Q: The target is a DUF501 domain-containing protein from Halobacteroidaceae.

Target sequence: MERKPTAKDYKVITQQLEREPRNLVGIAKWCQEGYPQVLVTYPVLEEKDELKLFPTTYWLSCPKLVEEIFSLESEGLIQQVQEEIMADSNKEQELTAAHRNYAQKRVGLLKDSDLTKLKEEYPGRWKVVSQSGVGGIMEKEGIKCLHTHYADYLVNRHNPVGKIVDELLEDRFLDSSLDGCSICSKED

Starting minibinder: RFFRLSRRQLYNLRYYLSMFEDLFEELVKVLESGSGDPSEEAELLFEMFEVFLDEFFDFLEQLFERR

The predicted pose of the binder on its target:
Amino acid sequence: MERKPTAKDYKVITQQLEREPRNLVGIAKWCQEGYPQVLVTYPVLEEKDELKLFPTTYWLSCPKLVEEIFSLESEGLIQQVQEEIMADSNKEQELTAAHRNYAQKRVGLLKDSDLTKLKEEYPGRWKVVSQSGVGGIMEKEGIKCLHTHYADYLVNRHNPVGKIVDELLEDRFLDSSLDGCSICSKED
Amino acid sequence: RFFRLSRRQLYNLRYYLSMFEDLFEELVKVLESGSGDPSEEAELLFEMFEVFLDEFFDFLEQLFERR
């Protein structure tokens, strides 16, 4: 996290997400135009005597990145990226390490009181928070969503899925330039 | 009249559907294996279902909100 969100950040993020951000604790990255790009979600929320979980810690908020990655996913590139990772044992190890790092970062956000409550009162939910990987994925070798891996990559440059996505996006950005992006410049 | 989803809404829909697919695949693995500690894996899966169903319900409520 680089800084806590301001009231103005909340307005921009609400516009980016088309909804109020839930459980937002920080902004991890900004685009070249100075708008939020990667959001940080606090892992738990106590609501009506229930401890709800948010296993996806890093979210892409940038509308341009979301659009471009949605296009990559629609073109079938999730399977292509997965095949590239599975063909290289070093990348497989990097993916496993990325999932582990993601879980460690998520646990690291927890206040001591929430950590104690999870371990003592909600041991099953503690396992979700401590063991699920990038984007809340259950199987640490799998790839389900390029968006969450790219968000992780922007924070942790060792994510091999995000690195492949970054290379693919670089080719597309050369064609469609992000310099002078005005998508988030509106206020109210 | 509001059948067209925004790009952000389509991303959210794909995200939730992908997570339900993942949870279903893991459930099948647990039911077929019969050899692990099923209470731990089953509880994890049910917690994840609850988490993503709640988020999906919130998404659907927002979709039907008129503006």

A: Every structure and binding outcome here is a computed prediction, not a measurement.

Q: Is Arg8Tyr + Leu45Met + Glu55Gln in the binder tolerated without loss of affinity?

A: Yes, predicted affinity is about unchanged, and the start remains the reference. In the first helix, Tyr8 still touches target Leu17 and Val66 but loses arginine's hydrogen bonds to the target backbone. In the second, Met45 reaches target Met138 and Gln55 bonds to the backbone of target Leu53, perhaps compensating.

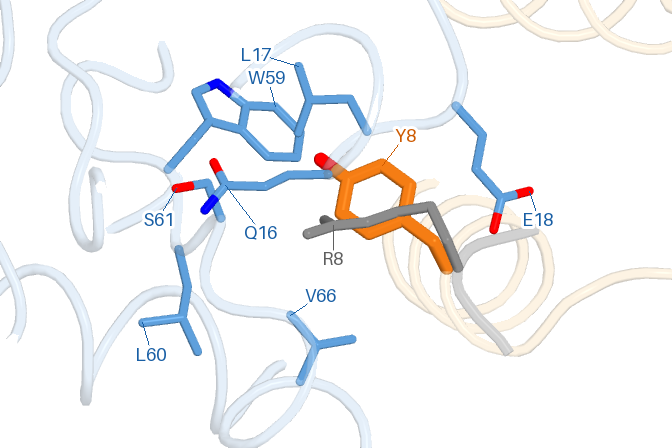
Arg8Tyr near target Leu17 and Val66, with the old side chain gray, the new one orange and target residues blue. Only one of the repeated predictions is pictured each time, with dashes for its possible hydrogen bonds; the text goes by what most predictions agree on, which may be fewer bonds.

Q: Does the binder bind better with Tyr15Trp + Glu26Arg + Asp54Ile?

A: No, it is predicted to bind worse. In the reference, Tyr15 hydrogen-bonds to target Thr56 and Asp54 pairs with target Lys52. The new design cannot be placed reliably, so its contacts offer no explanation.

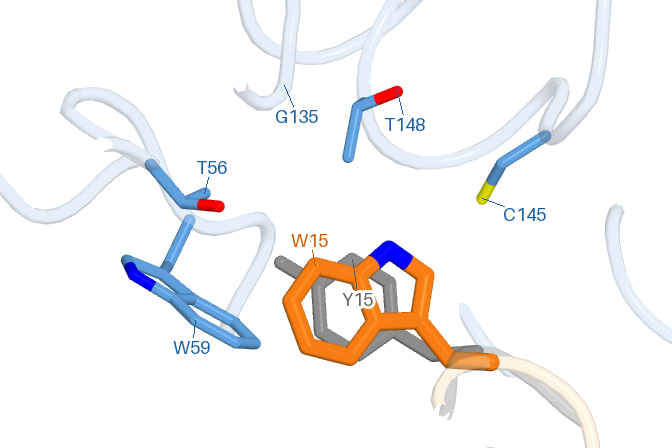
Tyr15Trp with target Thr56, Trp59 and Thr148.

Q: Is Arg8Gln + Glu41Arg + Phe52Tyr a stronger binder than the reference, or a weaker one?

A: A far stronger one in the prediction, and it becomes the reference. Glu41 had no steady partner, whereas Arg41 forms a salt bridge with target Glu139, so positive charge plausibly suits this spot. Gln8 keeps a hydrogen bond to the backbone of target Leu60, and Tyr52 stays against target Pro55. No single change can take the credit.

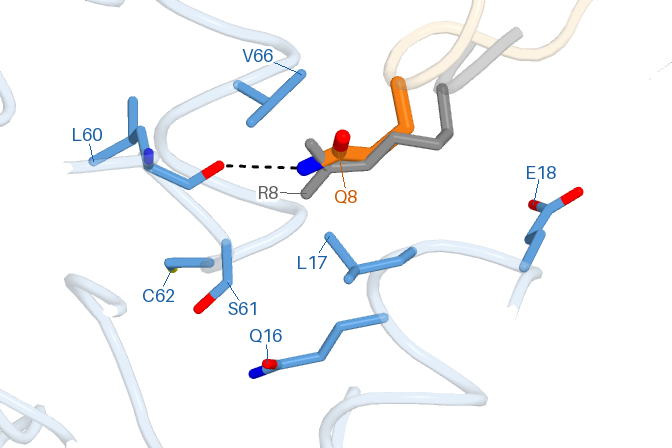
Arg8Gln with target Leu17 and Leu60.

Q: What is the verdict on Arg7Lys?

A: Neutral, as modelled, so Arg7 stays. Arginine lies against target Phe70 and pairs with Glu67, while lysine only grazes them. New contacts elsewhere, including binder Arg14 with target Ser74, may offset the loss.

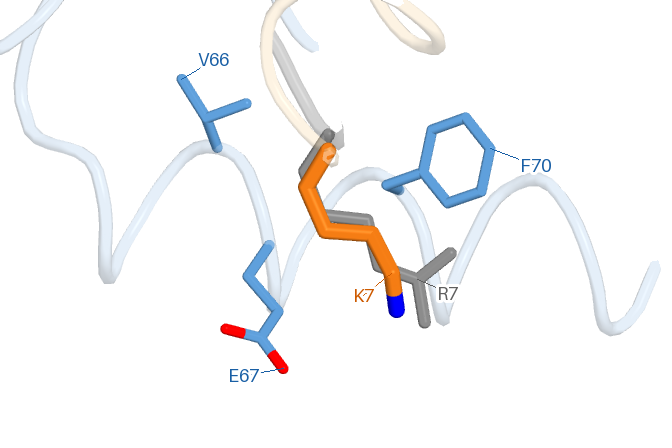
Arg7Lys with target Val66, Glu67 and Phe70.

Q: Will the target be bound less tightly after Leu44Phe?

A: No, more tightly by prediction, making this the reference. Both side chains sit in the second helix against target Lys127, Val128 and Gln131, and the larger aromatic ring probably covers that patch more fully. Binder Arg14 also gains hydrogen bonds, while Tyr11 loses some contacts.

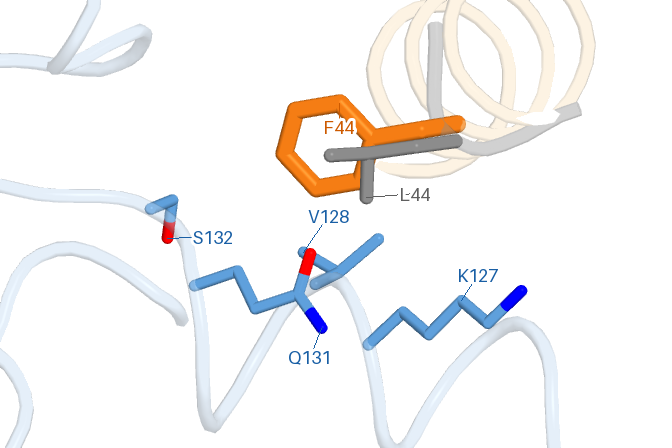
Leu44Phe with target Lys127, Val128 and Gln131.

Q: Does Tyr11Trp + Leu23Lys + Arg66Tyr damage binding?

A: It does; predicted binding suffers greatly. Trp11 keeps tyrosine's neighbors and adds target Cys145 and Thr148, and Tyr66 meets target Glu18 and Arg19. Lys23 trades hydrophobic contact with target Ile137 for a salt bridge to Glu141, and binder Arg14 loses hydrogen bonds. Those losses may outweigh the gains.

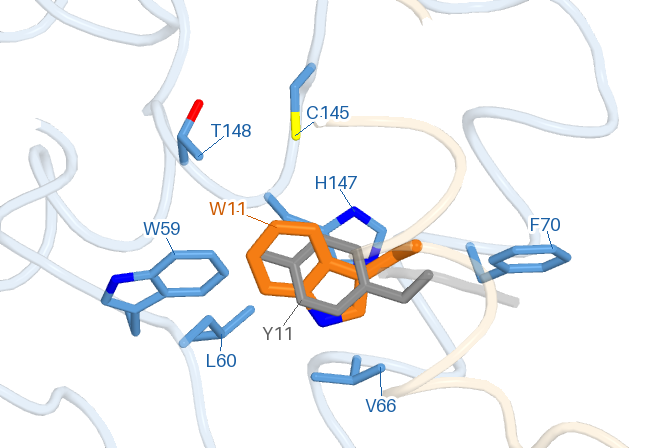
Tyr11Trp with target Trp59, Val66 and His147.

Q: Is Arg7Lys + Asp22Gly + Met48Leu tolerated without loss of affinity?

A: No, computed affinity falls. Lys7 has no steady partner, Gly22 gives up a salt bridge to target Lys140, and Leu48 loses methionine's contact with target Ser132. Arg7Lys alone is neutral on an earlier reference, which points toward the other two; glycine also tends to destabilize helices.

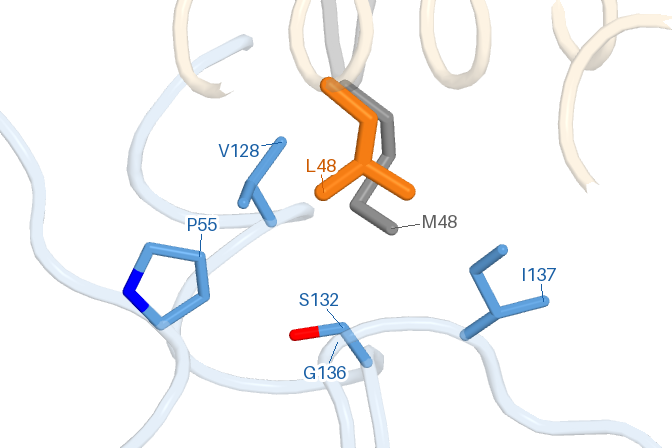
Met48Leu with target Val128, Ser132 and Ile137.

Q: Does the binder bind better with Tyr15Phe?

A: No, about the same in the prediction, so Tyr15 stays. The hydrogen bond to target Thr56 disappears, but the ring still rests against target Trp59 and Thr148 and adds Cys145. The hydroxyl therefore seems dispensable.

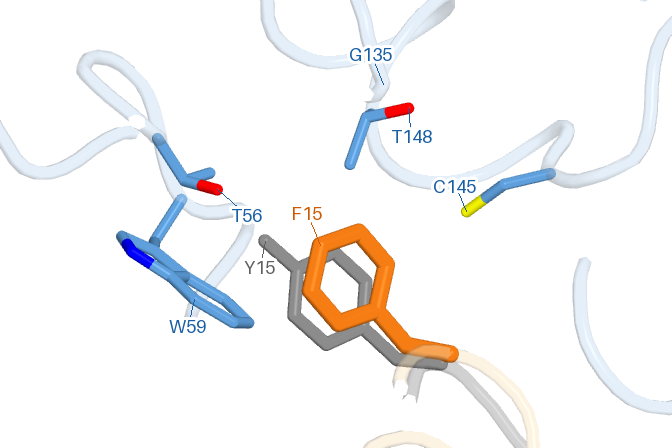
Tyr15Phe with target Thr56, Trp59 and Cys145.

Q: Does Ser18Asp make a stronger binder or a weaker one?

A: Neither; it is expected to bind equivalently and is not kept. On the first helix, serine only brushes target Lys144. Aspartate makes fuller contact, but no salt bridge appears despite the opposite charges.

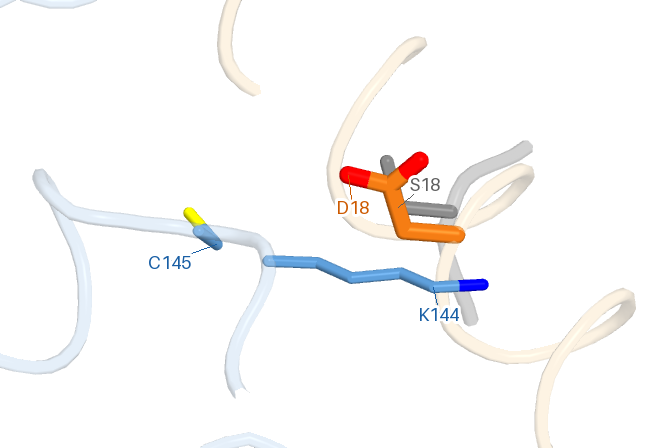
Ser18Asp with target Lys144 and Cys145.

Q: What is the verdict on Glu26Ser + Tyr52Ile + Glu55Pro?

A: Detrimental to predicted binding. Ser26 gains a hydrogen bond to target Glu139, but Ile52 hardly reaches target Pro55, where tyrosine rested. Binder Pro55 loses glutamate's salt bridge to target Arg22 and, lacking a backbone amide hydrogen, may disturb the second helix.

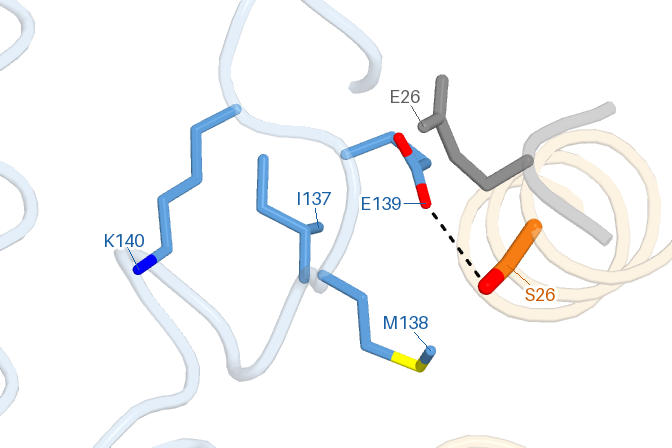
Glu26Ser with target Ile137, Glu139 and Lys140.

Q: Will the target be bound less tightly after Glu25Asp + Phe44Tyr + Phe59Asp?

A: Yes, far less tightly, as modelled. The shorter Asp25 loses the salt bridge to target Lys144. Tyr44 exchanges contact with target Gln131 for a hydrogen bond to the Gly136 backbone. Asp59 replaces ring contact with target Arg19 by salt bridges to Arg19 and Arg22. These polar gains may not repay the cost of shedding water.

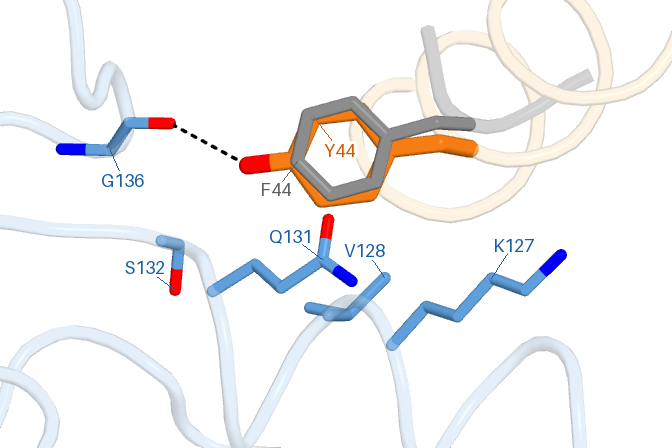
Phe44Tyr with target Val128, Gln131 and Gly136.

Q: Does Glu40Tyr damage binding?

A: It does; computed binding suffers badly. Glu40, in the second helix, scarcely meets target Lys127, while tyrosine lies against it and hydrogen-bonds to target Gln131. Binder Arg14, Tyr15 and Arg41 lose contacts elsewhere, but the local contacts do not explain the drop.

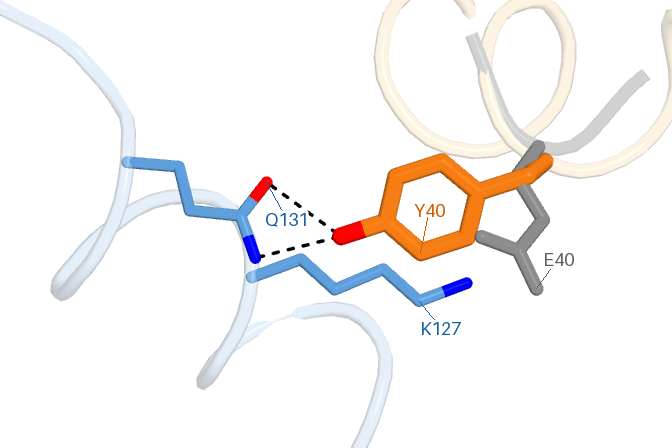
Glu40Tyr with target Lys127 and Gln131.

Q: Is Arg7Ala + Glu25Arg + Phe44Met tolerated without loss of affinity?

A: No, predicted affinity drops sharply. Ala7 cannot form the salt bridge to target Glu67, and Arg25 puts positive charge beside target Lys144, probably turning attraction into repulsion. Met44 reaches target Met138 but leaves Val128.

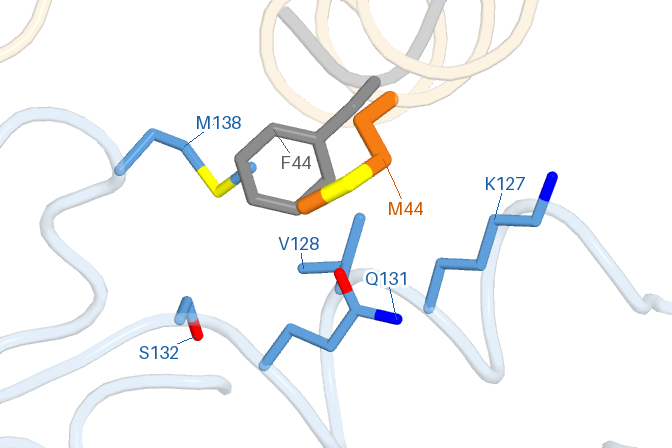
Phe44Met with target Lys127, Val128 and Met138.

Q: Does the binder bind better with Glu26Asp + Asp58Glu + Gln62Trp?

A: No, worse in the prediction. Asp26 gains a salt bridge to target Lys140, and the acid at 58 switches from target Lys52 to Arg22. Trp62 lies against target Glu18 and Arg19 but forfeits glutamine's hydrogen bond to the Glu20 backbone. These exchanges reveal no clear cause.

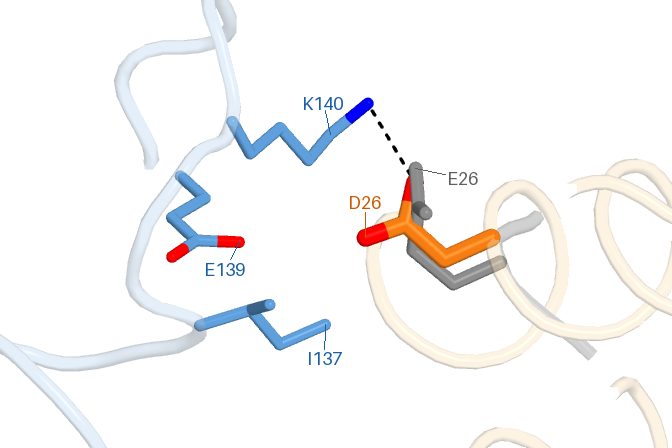
Glu26Asp with target Ile137 and Lys140.

Q: Is Leu10Phe + Arg14Val + Glu50Met a stronger binder or a weaker one?

A: A much weaker one, as computed. Phe10 and Val14 both maintain contact with target Phe70, but valine loses arginine's salt bridge to target Glu73 and hydrogen bond to Ser74. Met50 loses the pairing with target Arg125. Removing charge pairs from both helices is a likely cause.

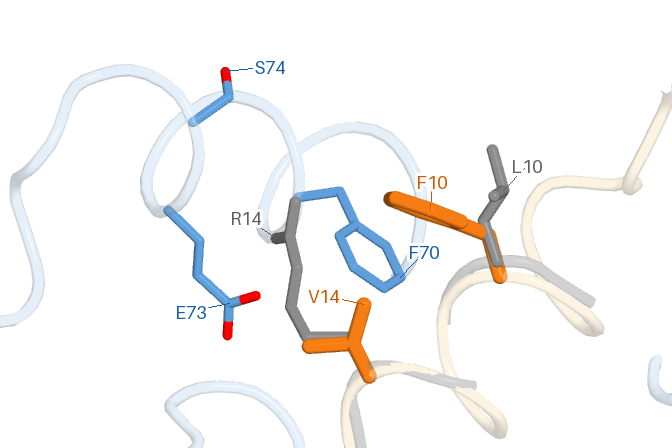
Arg14Val + Leu10Phe with target Phe70, Glu73 and Ser74.

Q: What is the verdict on Leu45Phe + Gln62His + Arg66Asp?

A: Detrimental, as modelled. Phe45 loses leucine's contact with target Ile137, His62 touches target Arg19 instead of bonding to the Glu20 backbone, and Asp66 finds no steady partner. The binder also shifts on the target, making blame hard to assign.

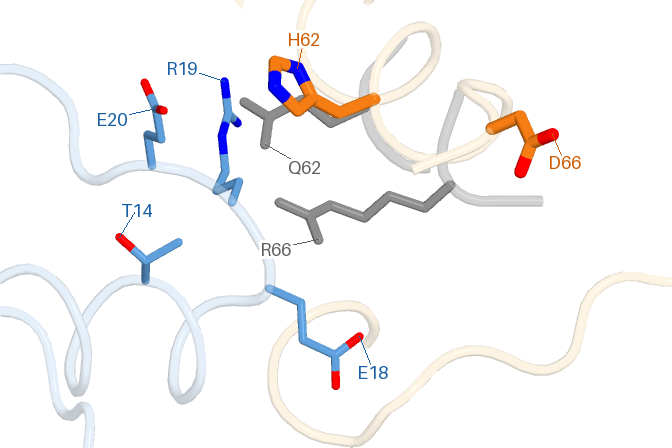
Gln62His + Arg66Asp with target Glu18, Arg19 and Glu20.

Q: Will the target be bound less tightly after Ser6Gly + Asp54Trp + Arg66Phe?

A: No, it is predicted to be bound more tightly, and this becomes the reference. Trp54 replaces a salt bridge to target Lys52 with broad contact across Lys52, Leu53 and Phe54. In the binder's terminal loops, Gly6 gives up a hydrogen bond to target Glu18, while Phe66 settles against target Glu18 and Arg19. The added aromatic surface may explain the gain, though no change is isolated.

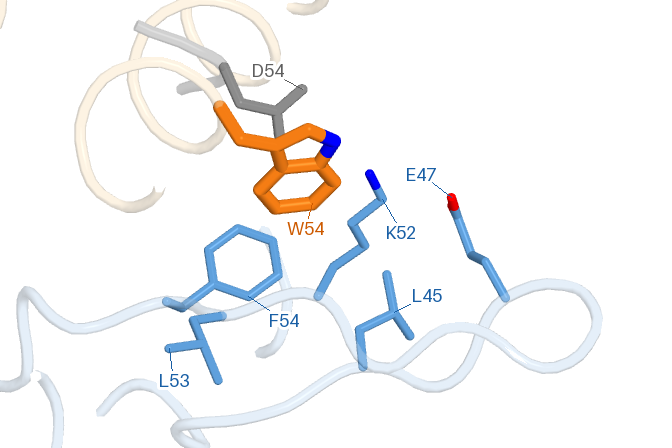
Asp54Trp with target Lys52, Leu53 and Phe54.

Q: Does Tyr15Phe + Met48Leu + Trp54Glu damage binding?

A: It does; predicted binding suffers. Glu54 pairs with target Arg125 but abandons tryptophan's patch, and Leu48 keeps target Val128 while losing Ser132, Gly136 and Ile137. Phe15 loses the bond to target Thr56, but that change alone is neutral on an earlier reference, so the others are likelier causes.

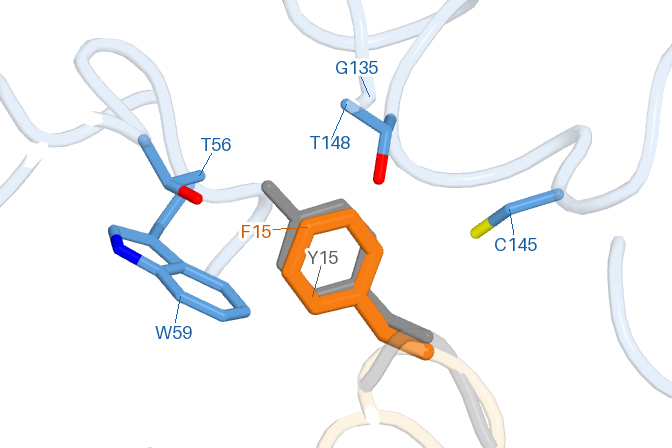
Tyr15Phe with target Thr56, Trp59 and Thr148.

Q: Which design is best overall?

A: The one carrying Ser6Gly + Arg8Gln + Glu41Arg + Leu44Phe + Phe52Tyr + Asp54Trp + Arg66Phe, predicted to bind far better than the start, with a confidently modelled interface.

Its sequence: RFFRLGRQQLYNLRYYLSMFEDLFEELVKVLESGSGDPSERAEFLFEMFEVYLWEFFDFLEQLFEFR

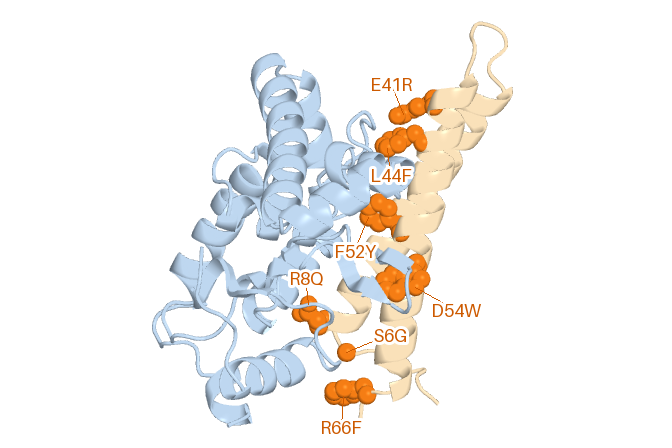
The final complex, with the target pale blue, the binder pale orange and side chains that differ from the start as orange spheres.

Q: What does this target want from a binder?

A: The predictions favor aromatic and hydrophobic contacts along both helices, bordered by complementary charges. On the first helix, binder Tyr11 and Tyr15 meet target Trp59, and phenylalanine serves equally at 15. On the second, Phe44 against target Lys127, Val128 and Gln131 is the only gain traced to one change. Combined changes support methionine at 48, tyrosine at 52, tryptophan at 54 and phenylalanine in the tail at 66. They also suggest arginines at 14 and 41, facing target Glu73 and Glu139, and acids at 22 and 25, near target Lys140 and Lys144.

The predictions disfavor tyrosine at binder position 40. Less certainly, since these changes come in groups, they argue against glycine at 22, proline at 55, positive charge at 23 or 25, and leucine at 48.